# Mutating an antibody Fv against a helix-turn-helix XRE-family like protein

Target, a helix-turn-helix XRE-family like protein: MKKAYKEMYTLRTARDRLGLTQKEAAKKLGISDDVLSNYERGKTYPNVPMLKKIEEVYQVEYDQLLFLEKDNA

Starting Fv, numbered sequentially along each chain: VH: QVQLQESGPGLVKPSQTLSLTCTVSGGSISGSGVSWSWIRQPPGKGLEWIGVIFSSGSTYYSPSLKSRVSISWDTSKNQFSLKLSSVTPADTAVYYCARGAVSFGGYAIDYWGQGTMVTVSS VL: QSALTQPPSVSGTPGQSVTISCAGANNDVGGLESVSWYQQLPGTAPKLMIYKVSKRPSGIPDRFSGSKSGNTASLTISGLQAEDEADYYCASSIRGVISVFGTGTKLTVL

The predicted pose of the binder on its target:
Amino acid sequence: MKKAYKEMYTLRTARDRLGLTQKEAAKKLGISDDVLSNYERGKTYPNVPMLKKIEEVYQVEYDQLLFLEKDNA
Amino acid sequence: QVQLQESGPGLVKPSQTLSLTCTVSGGSISGSGVSWSWIRQPPGKGLEWIGVIFSSGSTYYSPSLKSRVSISWDTSKNQFSLKLSSVTPADTAVYYCARGAVSFGGYAIDYWGQGTMVTVSS
Amino acid sequence: QSALTQPPSVSGTPGQSVTISCAGANNDVGGLESVSWYQQLPGTAPKLMIYKVSKRPSGIPDRFSGSKSGNTASLTISGLQAEDEADYYCASSIRGVISVFGTGTKLTVL
Repeated sequence: MKKAYKEMYTLRTARDRLGLTQKEAAKKLGISDDVLSNYERGKTYPNVPMLKKIEEVYQVEYDQLLFLEKDNA
Repeated sequence: QVQLQESGPGLVKPSQTLSLTCTVSGGSISGSGVSWSWIRQPPGKGLEWIGVIFSSGSTYYSPSLKSRVSISWDTSKNQFSLKLSSVTPADTAVYYCARGAVSFGGYAIDYWGQGTMVTVSS
Repeated sequence: QSALTQPPSVSGTPGQSVTISCAGANNDVGGLESVSWYQQLPGTAPKLMIYKVSKRPSGIPDRFSGSKSGNTASLTISGLQAEDEADYYCASSIRGVISVFGTGTKLTVL
């Protein structure tokens, strides 16, 4: 019997649910605070290797992540 | 042992801002893996979650109240606060401050304040 | 309107078992993996009885048990006692950060 629904997260909520600050999470991911902040705000997107690292550090599957759309200016 | 105590005025006039403070003792408000919430309960009714501030500094609010609510903290005083603007008599309730912990999953609430009654009336 | 629906009331006699349901109203509560249950005795703050669906904090009797099936979580109280008469709330998170309480259930011990 499959579960009917998966819990869905943004990058920010996935991080906060684990009790991590941006600084702590950026260190675990091997990136700067600014790079992580840009991912969380939807300014840039992680590449596939970074997504695999995010799955490990945030304890999520890729299909549980909701990504914000970029601003179109 | 962590203890939480609400403080603030018990009577607020309509259209004013309700301001409450929760003083935390027996533990640091800036500790990792914890969250600090406000919950209210109108007389004879159910519990309503208002919002939360996480140890990261992030805040999240109930969608129904988001336009009128802010939660902040003062880590030097070991306190967190609720401001609810433009109150009406429908905001009359017992207000609780509370702590959640990541270890309980979903930040389930393991410590509650005793609650403070706030009446909104002219 | 709460995304978690509970029956308004349940009742039982001492020694019986009662079950209180907590039904997810929509997909937003897909985090039923972290359902918690709270007991509120008259005139007091709520008390955590169950977390992570089925786990008990220290000091909670094992006659309080939790489970889930599909989109419904349940609190079962076996060996019902007069002191169990209270209001009971389930709670769950949305996106791991927003909380929602169930509509509440008054348990009467007859």

All structures and changes in binding described here were computed, not measured.

## Heavy Tyr60 to Asp, light Asn27 to Leu

Heavy Tyr60, in CDR-H2, lay against target Thr13 and Asp16 and hydrogen-bonded to the latter. Light Asn27, in CDR-L1, rested on target Tyr5. The predicted verdict was a severely impaired binder. No reliable pose emerged, but a carboxylate beside Asp16 might have been repelled.

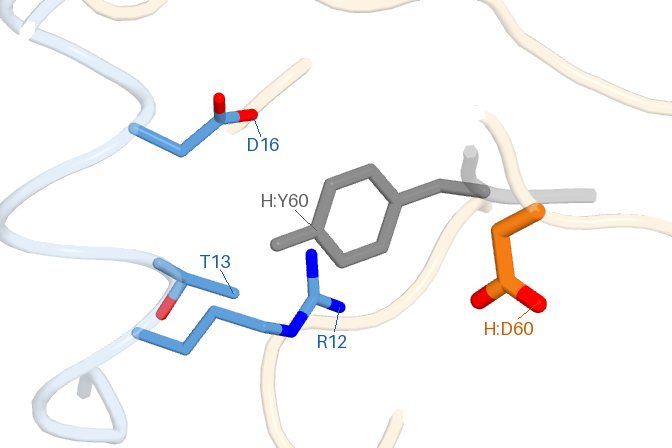
Heavy Tyr60 to Asp near target Arg12, Thr13 and Asp16, with the old side chain gray, the new orange and the target blue. These views use one predicted model apiece and draw its polar contacts as dashes; only those that persist from model to model count as bonds in the text.

## Heavy Ser58 to Ile, light Arg95 to Gly

Heavy Ser58 also hydrogen-bonded to target Asp16, while light Arg95, in CDR-L3, made a backbone hydrogen bond with target Glu7. The model suggested far lower affinity. It could not place the complex confidently. Isoleucine lacks serine's hydroxyl, and glycine may have loosened the loop.

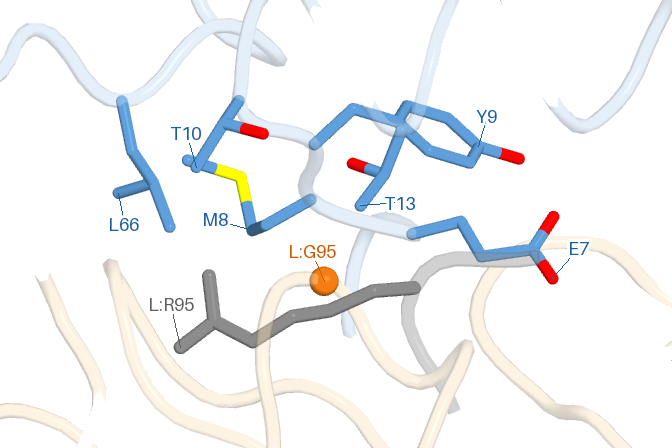
Light Arg95 to Gly near target Glu7, Tyr9 and Thr13.

## Heavy Gly33 to Trp, heavy Phe54 to Trp

Heavy Gly33, in CDR-H1, grazed target Gly19, and heavy Phe54 leaned on target Asp16. These mutations probably impaired binding greatly. The pose was uncertain, though either indole could have crowded the site.

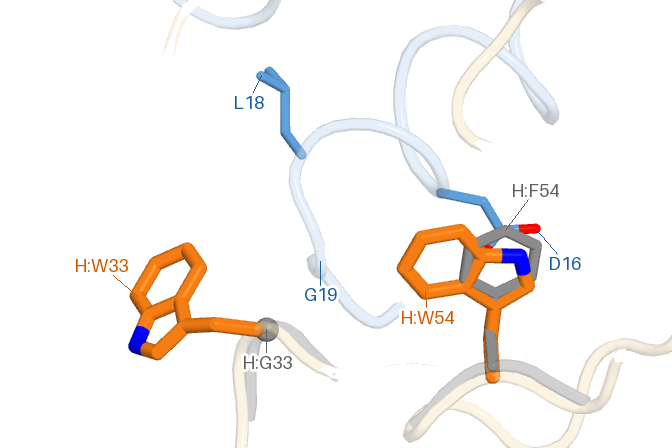
Heavy Gly33 to Trp and Phe54 to Trp, overlaid on the earlier pose, near target Asp16, Leu18 and Gly19.

## Heavy Tyr60 to Asn, heavy Tyr107 to Phe

Heavy Tyr60 covered target Thr13 and Asp16. Heavy Tyr107, in CDR-H3, hydrogen-bonded to the backbone of target Asp16 and Gly19 and lay against Arg17. Afterwards, the Fv likely bound far more loosely. No dependable pose remained, perhaps because one position lost its ring and the other its hydroxyl.

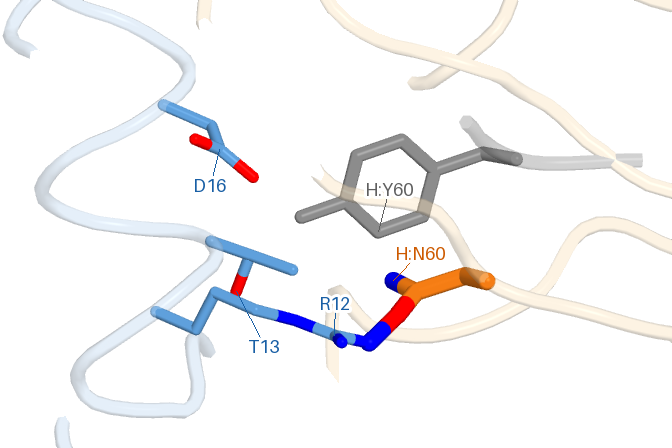
Heavy Tyr60 to Asn near target Arg12, Thr13 and Asp16.

## Heavy Tyr60 to Val, light Glu33 to Val

Heavy Tyr60 supplied both packing and a hydrogen bond, whereas light Glu33 had no lasting target contact. The pair likely made a much looser binder than the best design so far. The model settled on no pose. Valine at heavy 60 presumably lacked tyrosine's reach, and it has no hydroxyl.

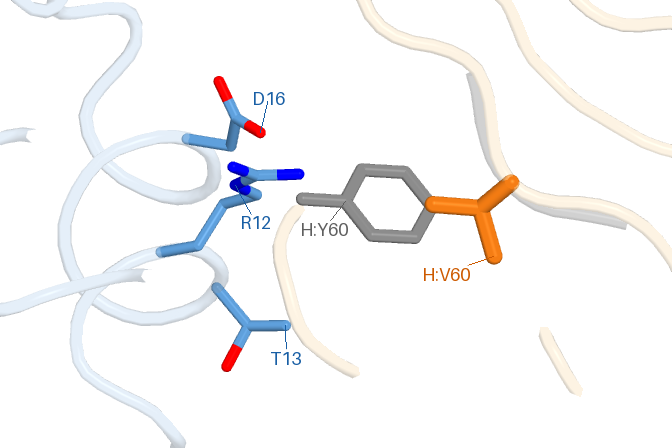
Heavy Tyr60 to Val, overlaid on the earlier pose, near target Arg12, Thr13 and Asp16.

## Heavy Tyr60 to Thr, light Arg95 to Gln

This design replaced the heavy-chain ring over target Thr13 and Asp16 and the light-chain arginine bonded to target Glu7. The computed verdict was an impaired binder.

Light Gln95 kept the backbone bond, but heavy Thr60 only brushed target Arg12. Heavy Tyr107 gained packing on target Asp16, and light Val97 on target Arg17, evidently without compensating. A hydroxyl on so short a side chain seemed a poor substitute for tyrosine.

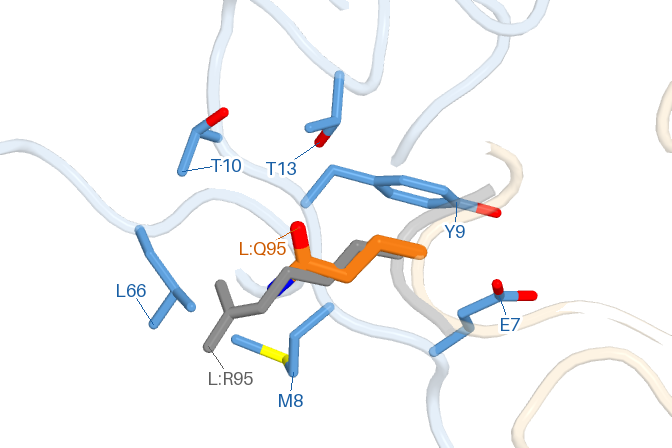
Light Arg95 to Gln near target Glu7, Tyr9 and Thr13.

## Light Gly30 to Lys, light Ser93 to Thr

Both original residues skimmed target Glu7, and light Gly30 also grazed target Tyr5. The model put affinity far below that of the best design so far. Without a trustworthy pose the cause was unclear, although added bulk may have outweighed any attraction between lysine and Glu7.

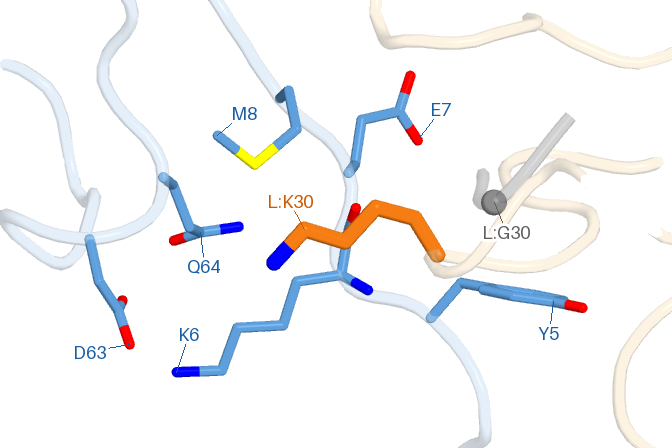
Light Gly30 to Lys, overlaid on the earlier pose, near target Tyr5, Lys6 and Glu7.

## Heavy Ser58 to Leu, light Asn27 to Met

Heavy Ser58 bonded to target Asp16, and light Asn27 touched target Tyr5. The mutations probably weakened binding sharply. The complex was unresolved, but leucine, like isoleucine, cannot donate a side-chain hydrogen bond to a carboxylate.

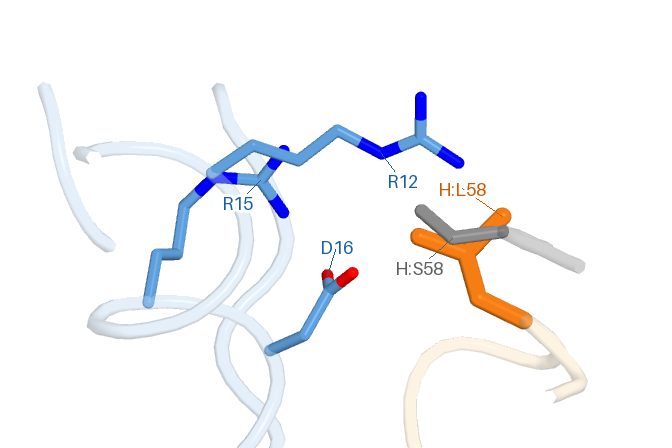
Heavy Ser58 to Leu near target Arg12, Arg15 and Asp16.

## Heavy Ser58 to Leu, light Asn27 to Phe

Here the same serine at target Asp16 was replaced, and the asparagine beside target Tyr5 became aromatic. The Fv likely bound much more loosely. Again no pose was convincing. The shared leucine was a natural suspect, though neither mutation was tested alone.

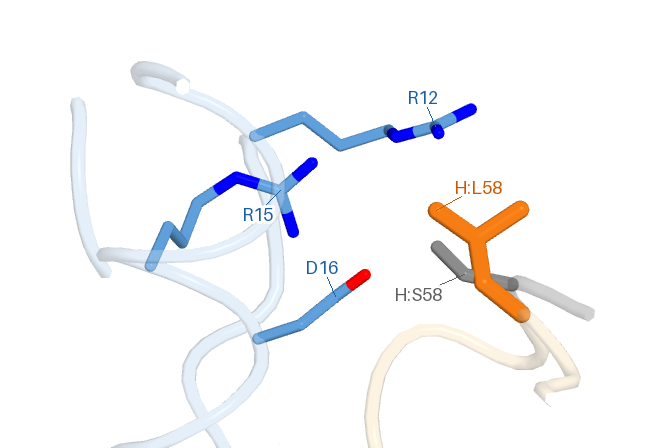
Heavy Ser58 to Leu beside target Arg12, Arg15 and Asp16.

## Heavy Gly33 to Ile, light Gly30 to Tyr

Heavy Gly33 sat at the edge of target Gly19, and light Gly30 at the edge of target Tyr5 and Glu7. The result was likely a far looser binder than the best design so far, still the starting Fv. Its placement was unreliable. These glycines may have allowed a close approach or loop shapes that larger residues could not.

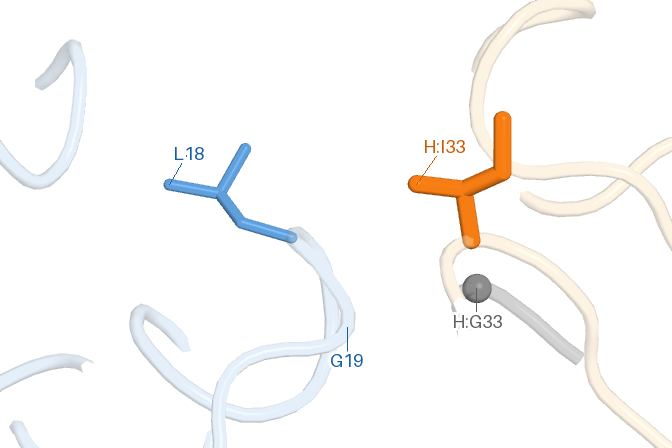
Heavy Gly33 to Ile near target Leu18 and Gly19.

## Heavy Ser55 to Asn, light Asp28 to Trp

Heavy Ser55, in CDR-H2, just reached target Gly19, and light Asp28 made no persistent contact. The predicted verdict was an improved binder, and both mutations were carried forward.

Heavy Asn55 hydrogen-bonded to the Gly19 backbone. Light Trp28 only grazed target Tyr5, which light Asn27 no longer packed against. The longer amide reaching an exposed backbone was a plausible source of the gain, though the pairing left that unproven.

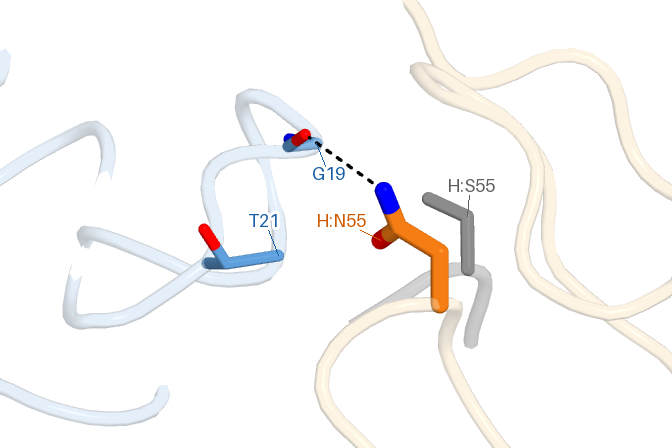
Heavy Ser55 to Asn near target Gly19 and Thr21.

## Heavy Gly100 to Ala, light Arg95 to Leu

Heavy Gly100, in CDR-H3, had no regular target contact, and light Arg95 had its backbone bond to target Glu7. The model suggested higher affinity than before, making this the best design so far.

Light Leu95 nestled against target Tyr9 and Thr13 and made a backbone hydrogen bond with Thr13. Glu7 accepted hydrogen bonds from light Ser93 and the backbone of light Gly96. Leucine may have suited the ring and methyl group there, while heavy Ala100, still without steady contact, could have stiffened its loop.

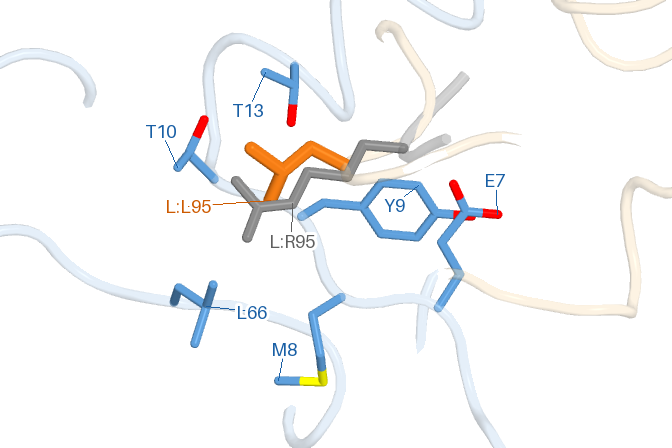
Light Arg95 to Leu near target Glu7, Tyr9 and Thr13.

## Heavy Val102 to Gln, heavy Tyr107 to Asn

Heavy Val102 rested on target Leu18, while heavy Tyr107 no longer held any steady contact. The mutations probably made little difference to binding and were not kept. Heavy Gln102 retained the packing and hydrogen-bonded to the Leu18 backbone, and heavy Asn107 stayed unengaged. The cost of desolvating the amide may have offset its new bond.

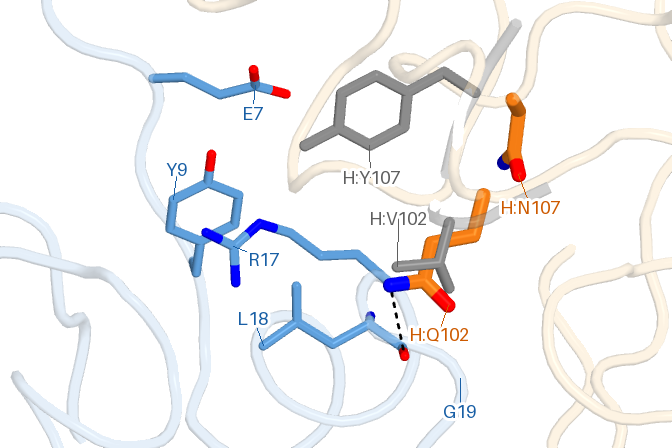
Heavy Val102 to Gln and Tyr107 to Asn near target Arg17, Leu18 and Gly19.

## Heavy Tyr107 to Arg, light Leu95 to Asn

Heavy Tyr107 was disengaged, and light Leu95 lay against target Tyr9 and Thr13. The variant likely bound as before and was set aside. Heavy Arg107 found no steady partner. Light Asn95 traded leucine's contacts for a backbone bond to target Glu7, and heavy Gly33 gained a backbone-to-backbone bond with target Gly19. Leucine's packing thus seemed replaceable.

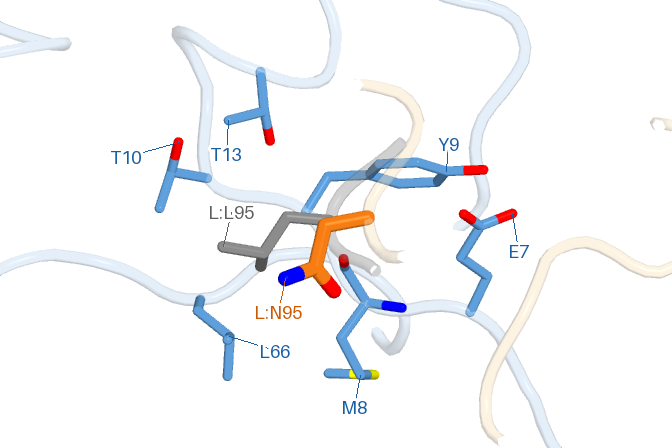
Light Leu95 to Asn near target Glu7, Tyr9 and Thr13.

## Heavy Ser32 to Tyr, heavy Gly105 to Thr

Neither original residue touched the target consistently. The pair likely gave a looser binder than the best design so far. Heavy Tyr32 only brushed target Leu18, and heavy Thr105 made no stable contact, so the contacts did not explain the loss.

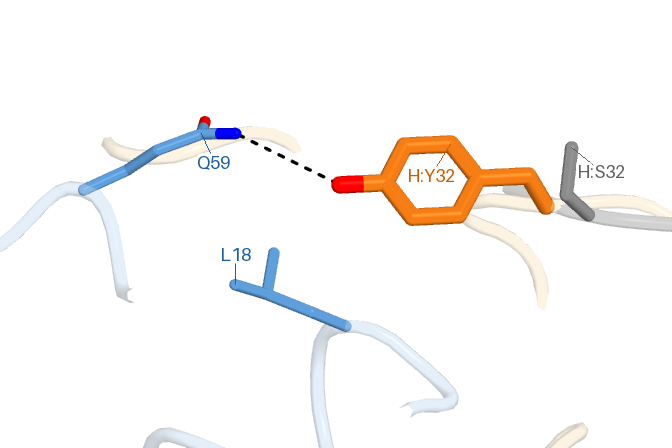
Heavy Ser32 to Tyr near target Leu18 and Gln59, with the old binder overlaid on the new pose.

## Heavy Asn55 to Ser, light Val97 to Ile

Heavy Asn55 packed against target Gly19 and bonded to its backbone, and light Val97 sat on target Thr13. The computed verdict was a greatly impaired binder.

Heavy Ser55 lost the bond. Light Ile97 still met Thr13, but light Leu95 lost its packing there, light Gly96 lost its bond to target Glu7, and both engaged target Met8. The missing amide, a loop displaced by the extra carbon, or both could have been responsible.

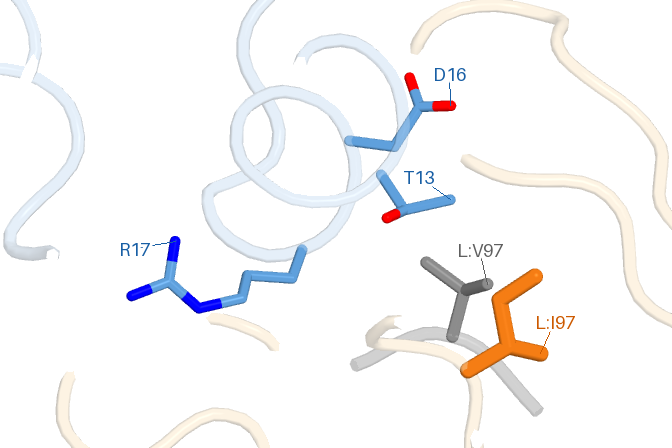
Light Val97 to Ile near target Thr13, Asp16 and Arg17.

## What the predictions favored

The best design overall carried heavy Ser55 to Asn and Gly100 to Ala, with light Asp28 to Trp and Arg95 to Leu. It was predicted to bind far better than the starting Fv, with moderate confidence in the interface.

Its sequence: VH: QVQLQESGPGLVKPSQTLSLTCTVSGGSISGSGVSWSWIRQPPGKGLEWIGVIFNSGSTYYSPSLKSRVSISWDTSKNQFSLKLSSVTPADTAVYYCARAAVSFGGYAIDYWGQGTMVTVSS VL: QSALTQPPSVSGTPGQSVTISCAGANNWVGGLESVSWYQQLPGTAPKLMIYKVSKRPSGIPDRFSGSKSGNTASLTISGLQAEDEADYYCASSILGVISVFGTGTKLTVL

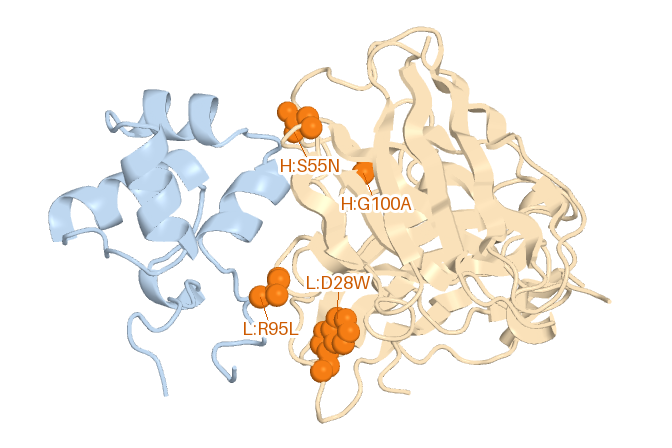
The final complex, with the target pale blue, the binder pale orange and mutated side chains as orange spheres.

The predictions favored surrounding target Asp16 with hydroxyls from heavy Ser56, Ser58 and Tyr60, backed by the rings of heavy Phe54 and Tyr60. They also favored an amide at heavy 55 for the target Gly19 backbone. Heavy 102 could cover target Leu18 with valine or glutamine, and heavy 107 became tolerant once disengaged.

On the light chain, the preferred model placed Leu95 and Val97 against target Thr13, although asparagine at 95 also served. Small hydrogen-bond donors, light Ser34, Ser93 and the Gly96 backbone, held target Glu7, while framework Asn71 met target Tyr5.

With the caveat that mutations always came in pairs, the predictions argued against shortening heavy Tyr60, putting hydrophobic side chains at heavy 58, or enlarging heavy Gly33 or light Gly30.